Biochemist: What are we starting from, and how does it sit?

The target is competence protein ComFB from Zhongshania: MLISDRITNFSEILLEDAIAKRQLEKSMSEEHLQDVICLTLNQLRPQYVKSTMDMRINLSPEEYQSALRGIDTALEKAISIVKSGRREAMRD

The starting design is an 88-residue minibinder: SIEAWIELIEGMLGKLERSAGKMTLKEIEYLLSAIAAKLVELAEEVEKAEKGEIPGVTKEEVKEYKKITKELIAWHKRLYKELVEDAQ

Predicted starting complex, target first:
């Protein structure tokens, strides 16, 4: 049984929104983007849901804004780490 | 707040634009319909602000919010045409 076939971490979906808004795919290498994504998700409390579409449609504007601000905070920390080269030193 | 509505709608439009190729037509139509309903809510909130019914919103902010609302409506219409009408 694959858990990923049954549920999804909604924090991943919100992170995708934040990445797109900032156009990070255009401004960093795939390697750095993967490091940023991992570092960001590891700071976040997961929110497992059965339907990401239903969750997205049913969020209030204020709930979405608050959640996205939490994502942005973690994302800025992750970008700073990758920009400083700390992640590369720890992995390579 | 009006900014919260804008961010939510931008997120939904962006998600649809990024992911439509992995969605069924029914899912696309469901999301487009939900976005339309939220655009109505946004427009109503901007109208309230224009009438002075929302404290702390300036006339300059109302002007900007109206411009952004028009842009979001245009984006929604473009996606509807591309993903629903042109797909048929």
């Amino acid at each position: 049984m694959l858990i990923s076939d049954r549920i999804t971490n909604f924090s991943e979906i919100l992170l995708e929104d934040a990445i797109a808004k900032r156009q990070l795919e255009k401004s960093m290498s795939e390697e750095h983007l993967q490091d940023v994504i991992c570092l960001t998700l590891n700071q976040l409390r997961p929110q497992y849901v059965k339907s990401t579409m239903d969750m997205r449609i049913n969020l209030s504007p204020e709930e979405y804004q608050s959640a996205l601000r939490g994502i942005d905070t973690a994302l800025e920390k992750a970008i700073s780490i990758v920009k400083s080269g700390r992640r590369e030193a720890m992995r390579d | 707040s009006i900014e919260a509505w804008i961010e939510l709608i931008e997120g939904m439009l962006g998600k649809l634009e990024r992911s439509a190729g992995k969605m069924t037509l029914k899912e696309i139509e469901y999301l487009l319909s939900a976005i339309a309903a939220k655009l109505v809510e946004l427009a109503e909130e901007v109208e309230k602000a224009e009438k002075g019914e929302i404290p702390g919103v300036t006339k300059e902010e109302v002007k900007e919010y109206k411009k952004i609302t028009k842009e979001l409506i245009a984006w929604h219409k473009r996606l509807y045409k591309e993903l629903v009408e042109d797909a048929q």

Structural biologist: All structures and binding effects here are computed, not measured. The binder's first helix runs along the target's P61, Y64 and Q65 toward R56 and D17, while its second lies over the target's M53, D54 and I57. This design is the reference until a mutant improves on it.

Biochemist: Is the binder's K38H mutant predicted to bind worse than the reference?

Structural biologist: Yes, far worse. K38, on the second helix, lies against the target's I57 and hydrogen-bonds to its backbone. With histidine, no reliable placement emerges; the shorter side chain may not reach that backbone.

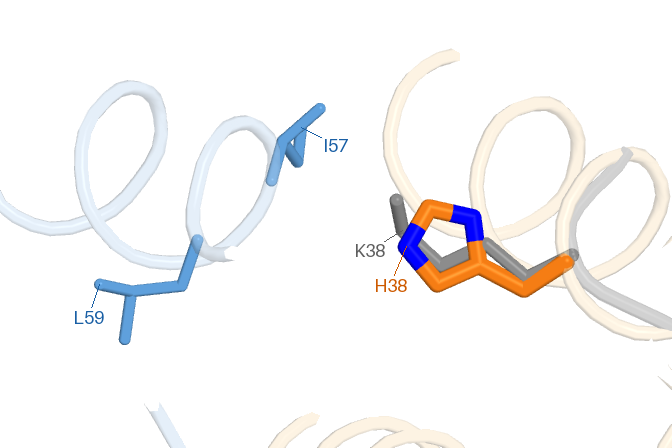
K38H overlaid on the reference pose near target I57 and L59, with the old side chain gray, the new one orange and target residues blue. Dashes in these pictures mark polar contacts in a single prediction; the text goes by what most predictions agree on, which may be fewer bonds.

Biochemist: Does L31R weaken or strengthen predicted binding?

Structural biologist: It weakens it greatly. L31, on the same helix, rests on the target's I57, and the mutant's docking is uncertain. A charge is probably unwelcome beside that nonpolar side chain.

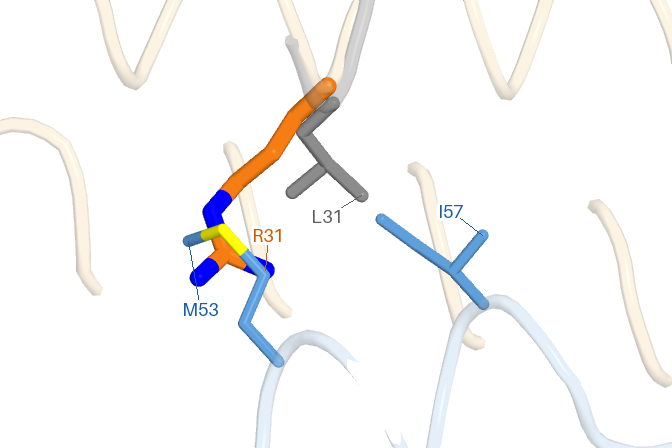
L31R overlaid on the reference pose near target M53 and I57.

Biochemist: Where does E3Q fall: stronger, weaker or unchanged?

Structural biologist: Essentially unchanged in the prediction. E3, early in the first helix, only grazes the target's Q65, and glutamine makes no lasting contact. Other contacts rearrange, but this charge seems dispensable.

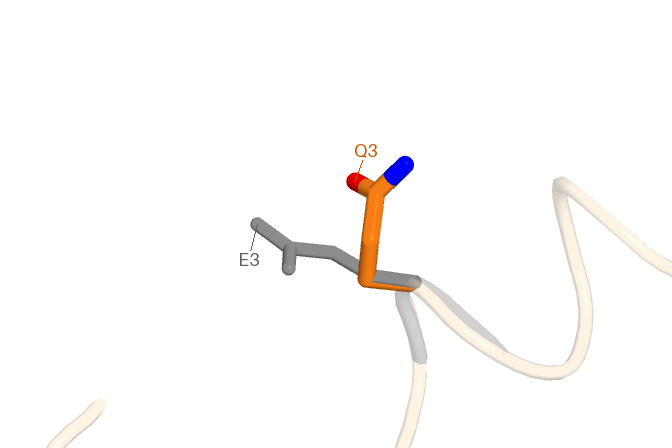
E3Q with the old binder overlaid on the new pose and no target residue close enough to draw.

Biochemist: How would binding shift with K38Y?

Structural biologist: It is expected to weaken sharply. Like histidine, tyrosine leaves the complex poorly defined. A stiff ring probably cannot copy the way lysine both lines the target's I57 and reaches its backbone.

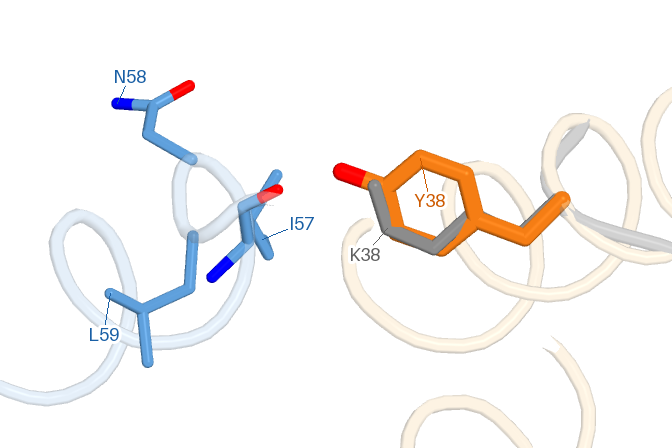
K38Y overlaid on the reference pose near target I57, N58 and L59.

Biochemist: Does L8A come out worse than the reference?

Structural biologist: Yes, its predicted binding is much worse. L8, in the first helix, nestles against the target's P61 and Y64. The mutant has no dependable docking, presumably because alanine leaves that hydrophobic patch unfilled.

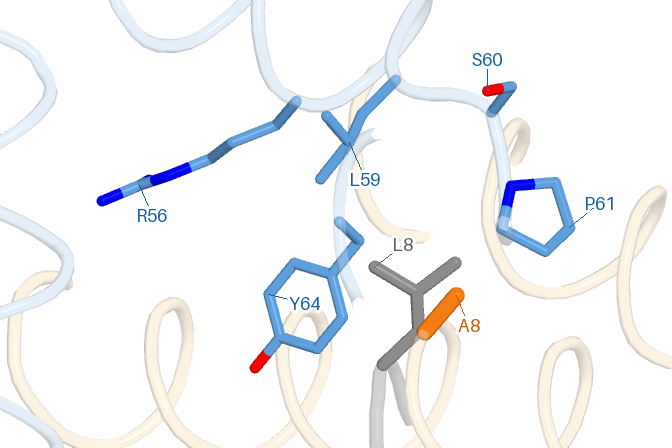
L8A near target R56, L59, S60, P61 and Y64.

Biochemist: Does W5V weaken or strengthen the modelled interaction?

Structural biologist: It weakens it severely. W5, a turn earlier, covers the target's P61, and aromatic faces suit proline rings. Valine offers much less surface, which may be why the binder finds no clear position.

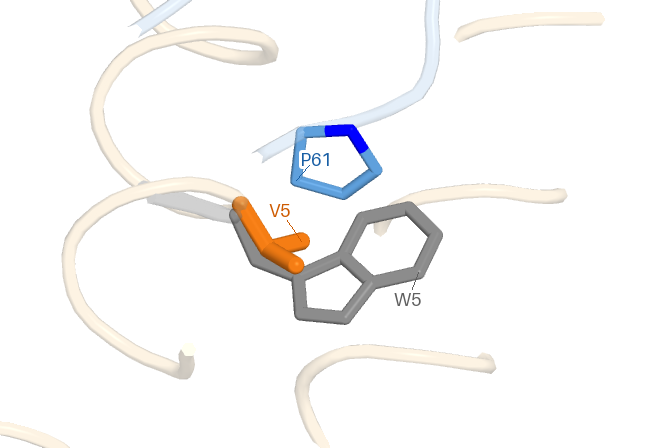
W5V overlaid on the reference pose near target P61.

Biochemist: Stronger, weaker or no change for R18S?

Structural biologist: A far weaker binder, by prediction. R18, late in the first helix, forms a salt bridge with the target's D17 and touches A20, though it sits near the positive R56. Serine has neither its charge nor its reach, and the placement becomes doubtful.

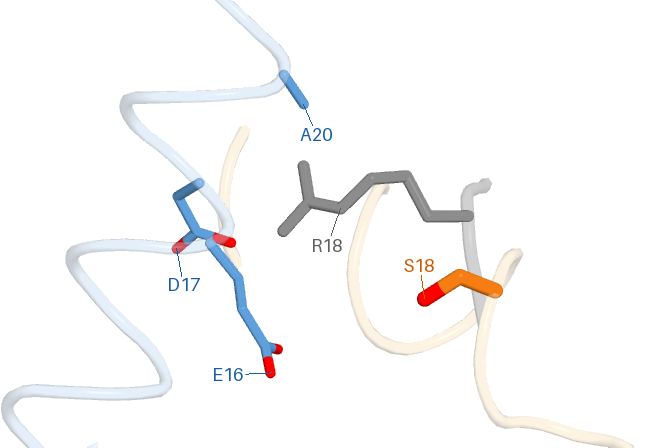
R18S near target E16, D17 and A20.

Biochemist: What would E7G do to binding?

Structural biologist: It would likely weaken it a great deal. The binder's E7 pairs with the target's K21, hydrogen-bonds to Q65 and leans on Y64. The mutant has no trustworthy arrangement. Glycine removes those side-chain contacts and may also loosen the first helix.

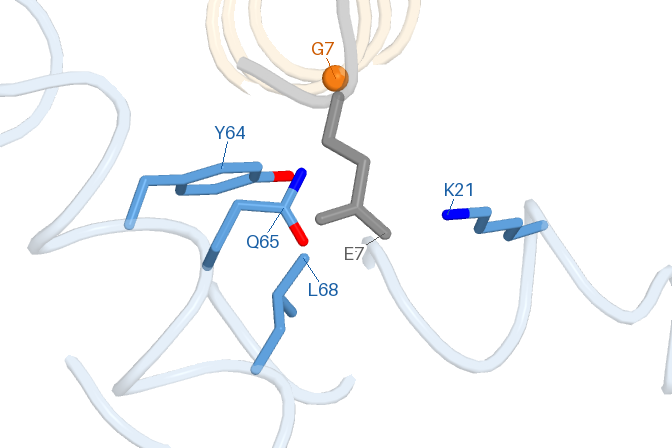
E7G near target K21, Y64, Q65 and L68.

Biochemist: Is M23F a worse binder than the reference?

Structural biologist: Yes, it is predicted to be far worse. M23, in the loop between the two helices, only brushes the target's M53, yet phenylalanine leaves the docking unresolved. So faint a contact does not explain the loss.

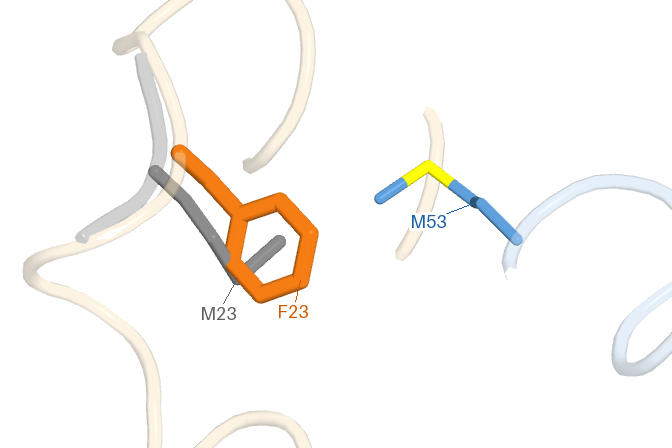
M23F overlaid on the reference pose near target M53.

Biochemist: Does W5F weaken or strengthen binding?

Structural biologist: It greatly weakens predicted binding, and no convincing complex forms. Taken with valine, this suggests that neither hydrophobicity nor an aromatic ring is enough against the target's P61; tryptophan's breadth may matter.

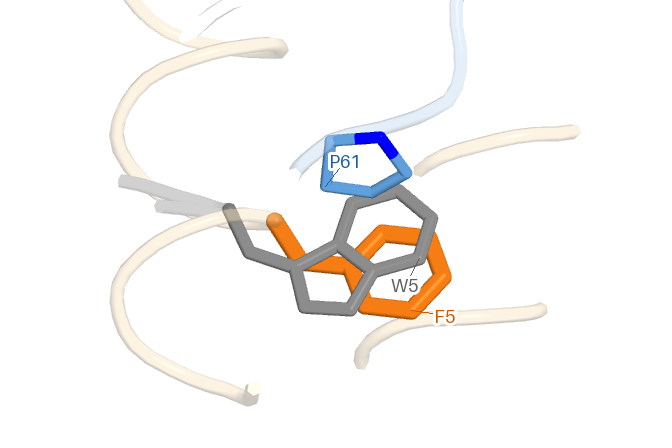
W5F near target P61.

Biochemist: Which bin for K15Q: stronger, weaker or no change?

Structural biologist: No real change is predicted. K15, on the first helix, lies along the target's R56. Glutamine keeps that contact and adds hydrogen bonds to the target's T52 and R56, so extra hydrogen bonds need not bring a gain.

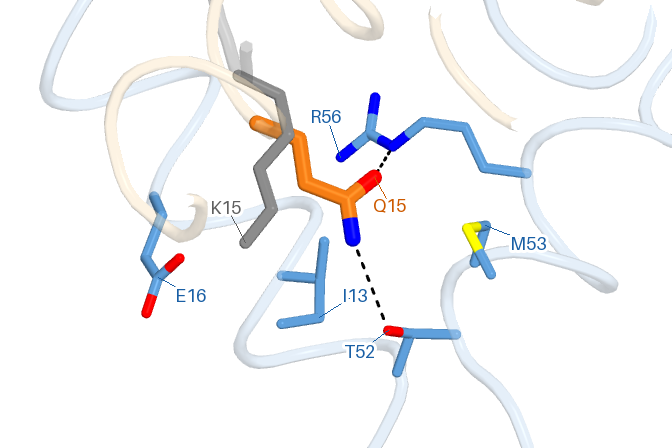
K15Q near target I13, E16, T52, M53 and R56.

Biochemist: How would binding shift with Y30K?

Structural biologist: It is expected to strengthen greatly, and this mutant becomes the reference. Y30, on the second helix, rests on the target's M53 and I57 and hydrogen-bonds to D54. Lysine keeps the packing and turns the hydrogen bond into a salt bridge, the likely source of the gain.

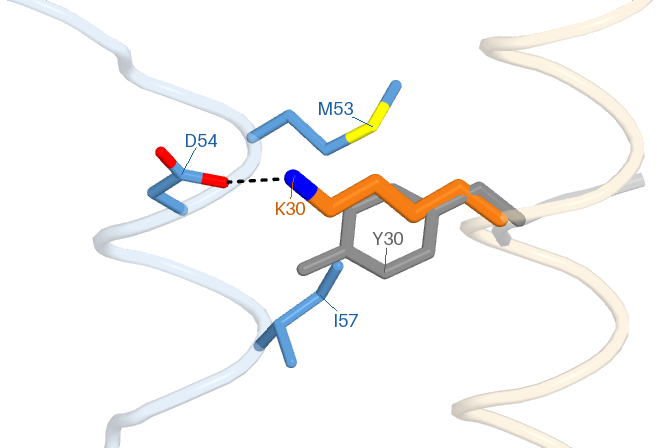
Y30K near target M53, D54 and I57.

Biochemist: Is R18Q worse than this new reference?

Structural biologist: Yes, far worse in the prediction. The salt bridge to the target's D17 goes, and glutamine holds no steady contact. The binder's G11 also loses its backbone hydrogen bond to the target's R56. With serine faring badly too, a long, positive side chain seems needed.

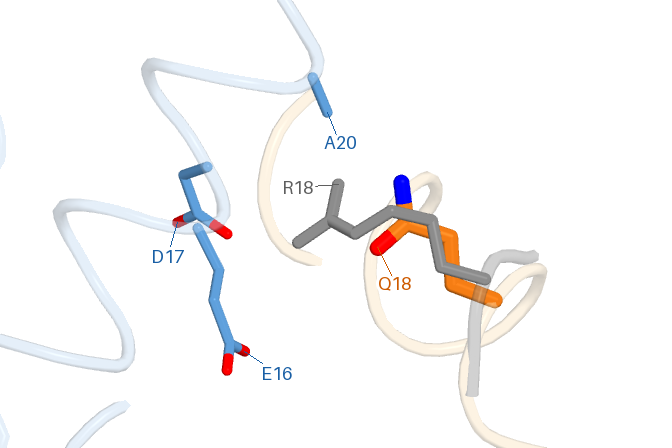
R18Q near target E16, D17 and A20.

Biochemist: Does K15W weaken or strengthen binding?

Structural biologist: It strengthens predicted binding, so the reference now carries both Y30K and K15W. In the Y30K design, K15 pairs with the target's E16 and lies along R56. Tryptophan gives up the salt bridge but spreads over T52, M53 and R56. Since glutamine changed little, the gain probably comes from broader packing rather than from removing the charge.

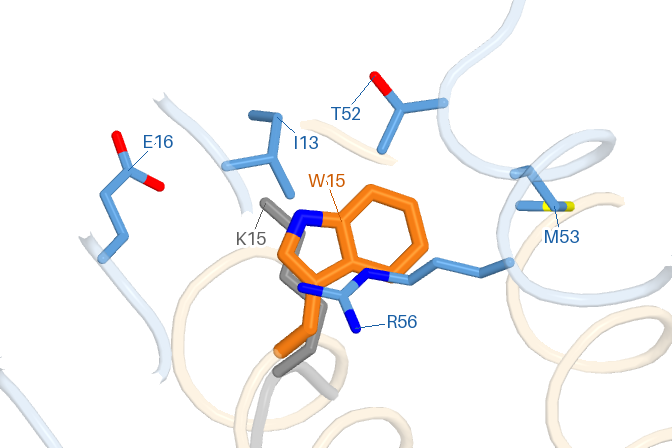
K15W near target I13, E16, T52, M53 and R56.

Biochemist: Does A34L sort as stronger, weaker or unchanged?

Structural biologist: Much weaker, as modelled. A34, on the second helix, touches the target's I57, and so does leucine. But the binder's K30 loses its hold on D54 and I57, and its E7 loses a salt bridge that the reference makes with the target's R69. The added bulk may push the partners out of register.

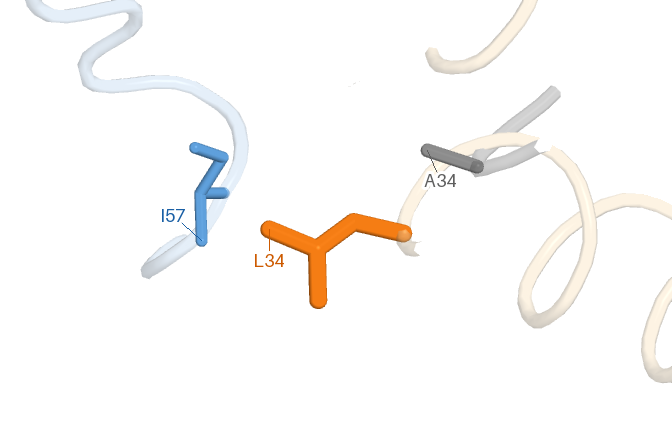
A34L near target I57.

Biochemist: How would binding move with L31D?

Structural biologist: It would likely weaken drastically. L31 now only skims the target's M53 and I57, yet aspartate leaves the binder without a credible position. Both charges have done badly here, perhaps because the surroundings are nonpolar or because leucine supports the binder's own fold.

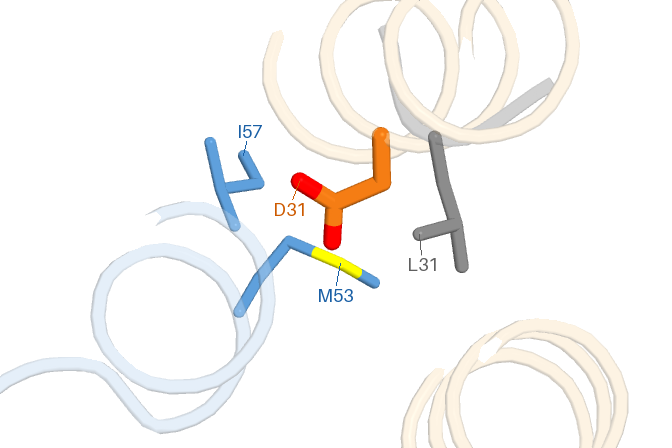
L31D near target M53 and I57.

Biochemist: Is M12Y worse than the reference?

Structural biologist: Yes, it is predicted to be worse. M12, in the first helix, sits against the target's I57. Tyrosine instead contacts R56 and hydrogen-bonds to its backbone, while the binder's K38 loses its grip on I57. The new bond apparently does not repay those losses.

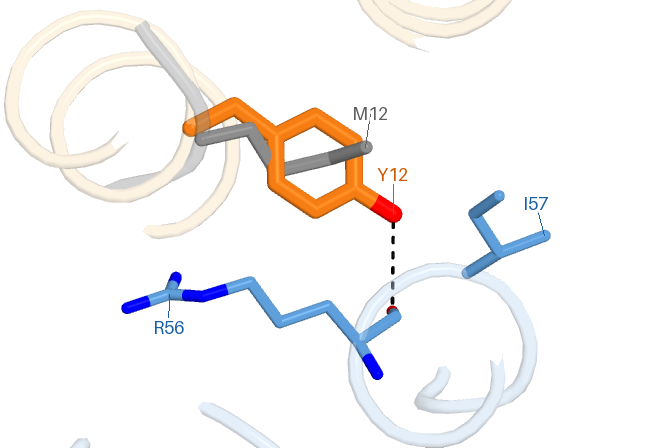
M12Y near target R56 and I57.

Biochemist: Which design comes out best overall?

Structural biologist: The one with Y30K and K15W, predicted to bind far better than the start through a confidently modelled interface. Its sequence is: SIEAWIELIEGMLGWLERSAGKMTLKEIEKLLSAIAAKLVELAEEVEKAEKGEIPGVTKEEVKEYKKITKELIAWHKRLYKELVEDAQ

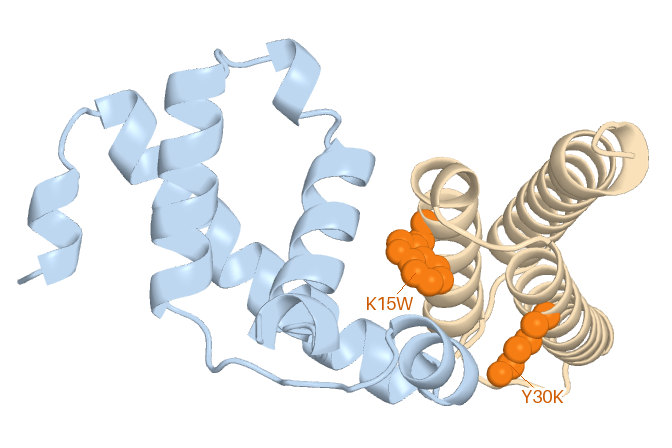
The final complex, with the target pale blue, the binder pale orange and the side chains that differ from the start as orange spheres.

Biochemist: So what does this target want from a binder?

Structural biologist: The predictions favor close nonpolar packing flanked by matched charges. On the binder, that means tryptophan at 5 and leucine at 8 over the target's P61 patch, and tryptophan at 15 across T52, M53 and R56. Around the target's I57, they favor methionine at 12, leucine at 31, a small alanine at 34, and lysine at 38 reaching the backbone. The binder's E7 should meet the target's K21 and R69, its R18 should meet D17, and its K30 should meet D54.

They argue against smaller side chains at binder positions 5, 7 and 8, neutral ones at 18, charges at 31, added bulk at 34, and the rings tried at 12, 23 and 38.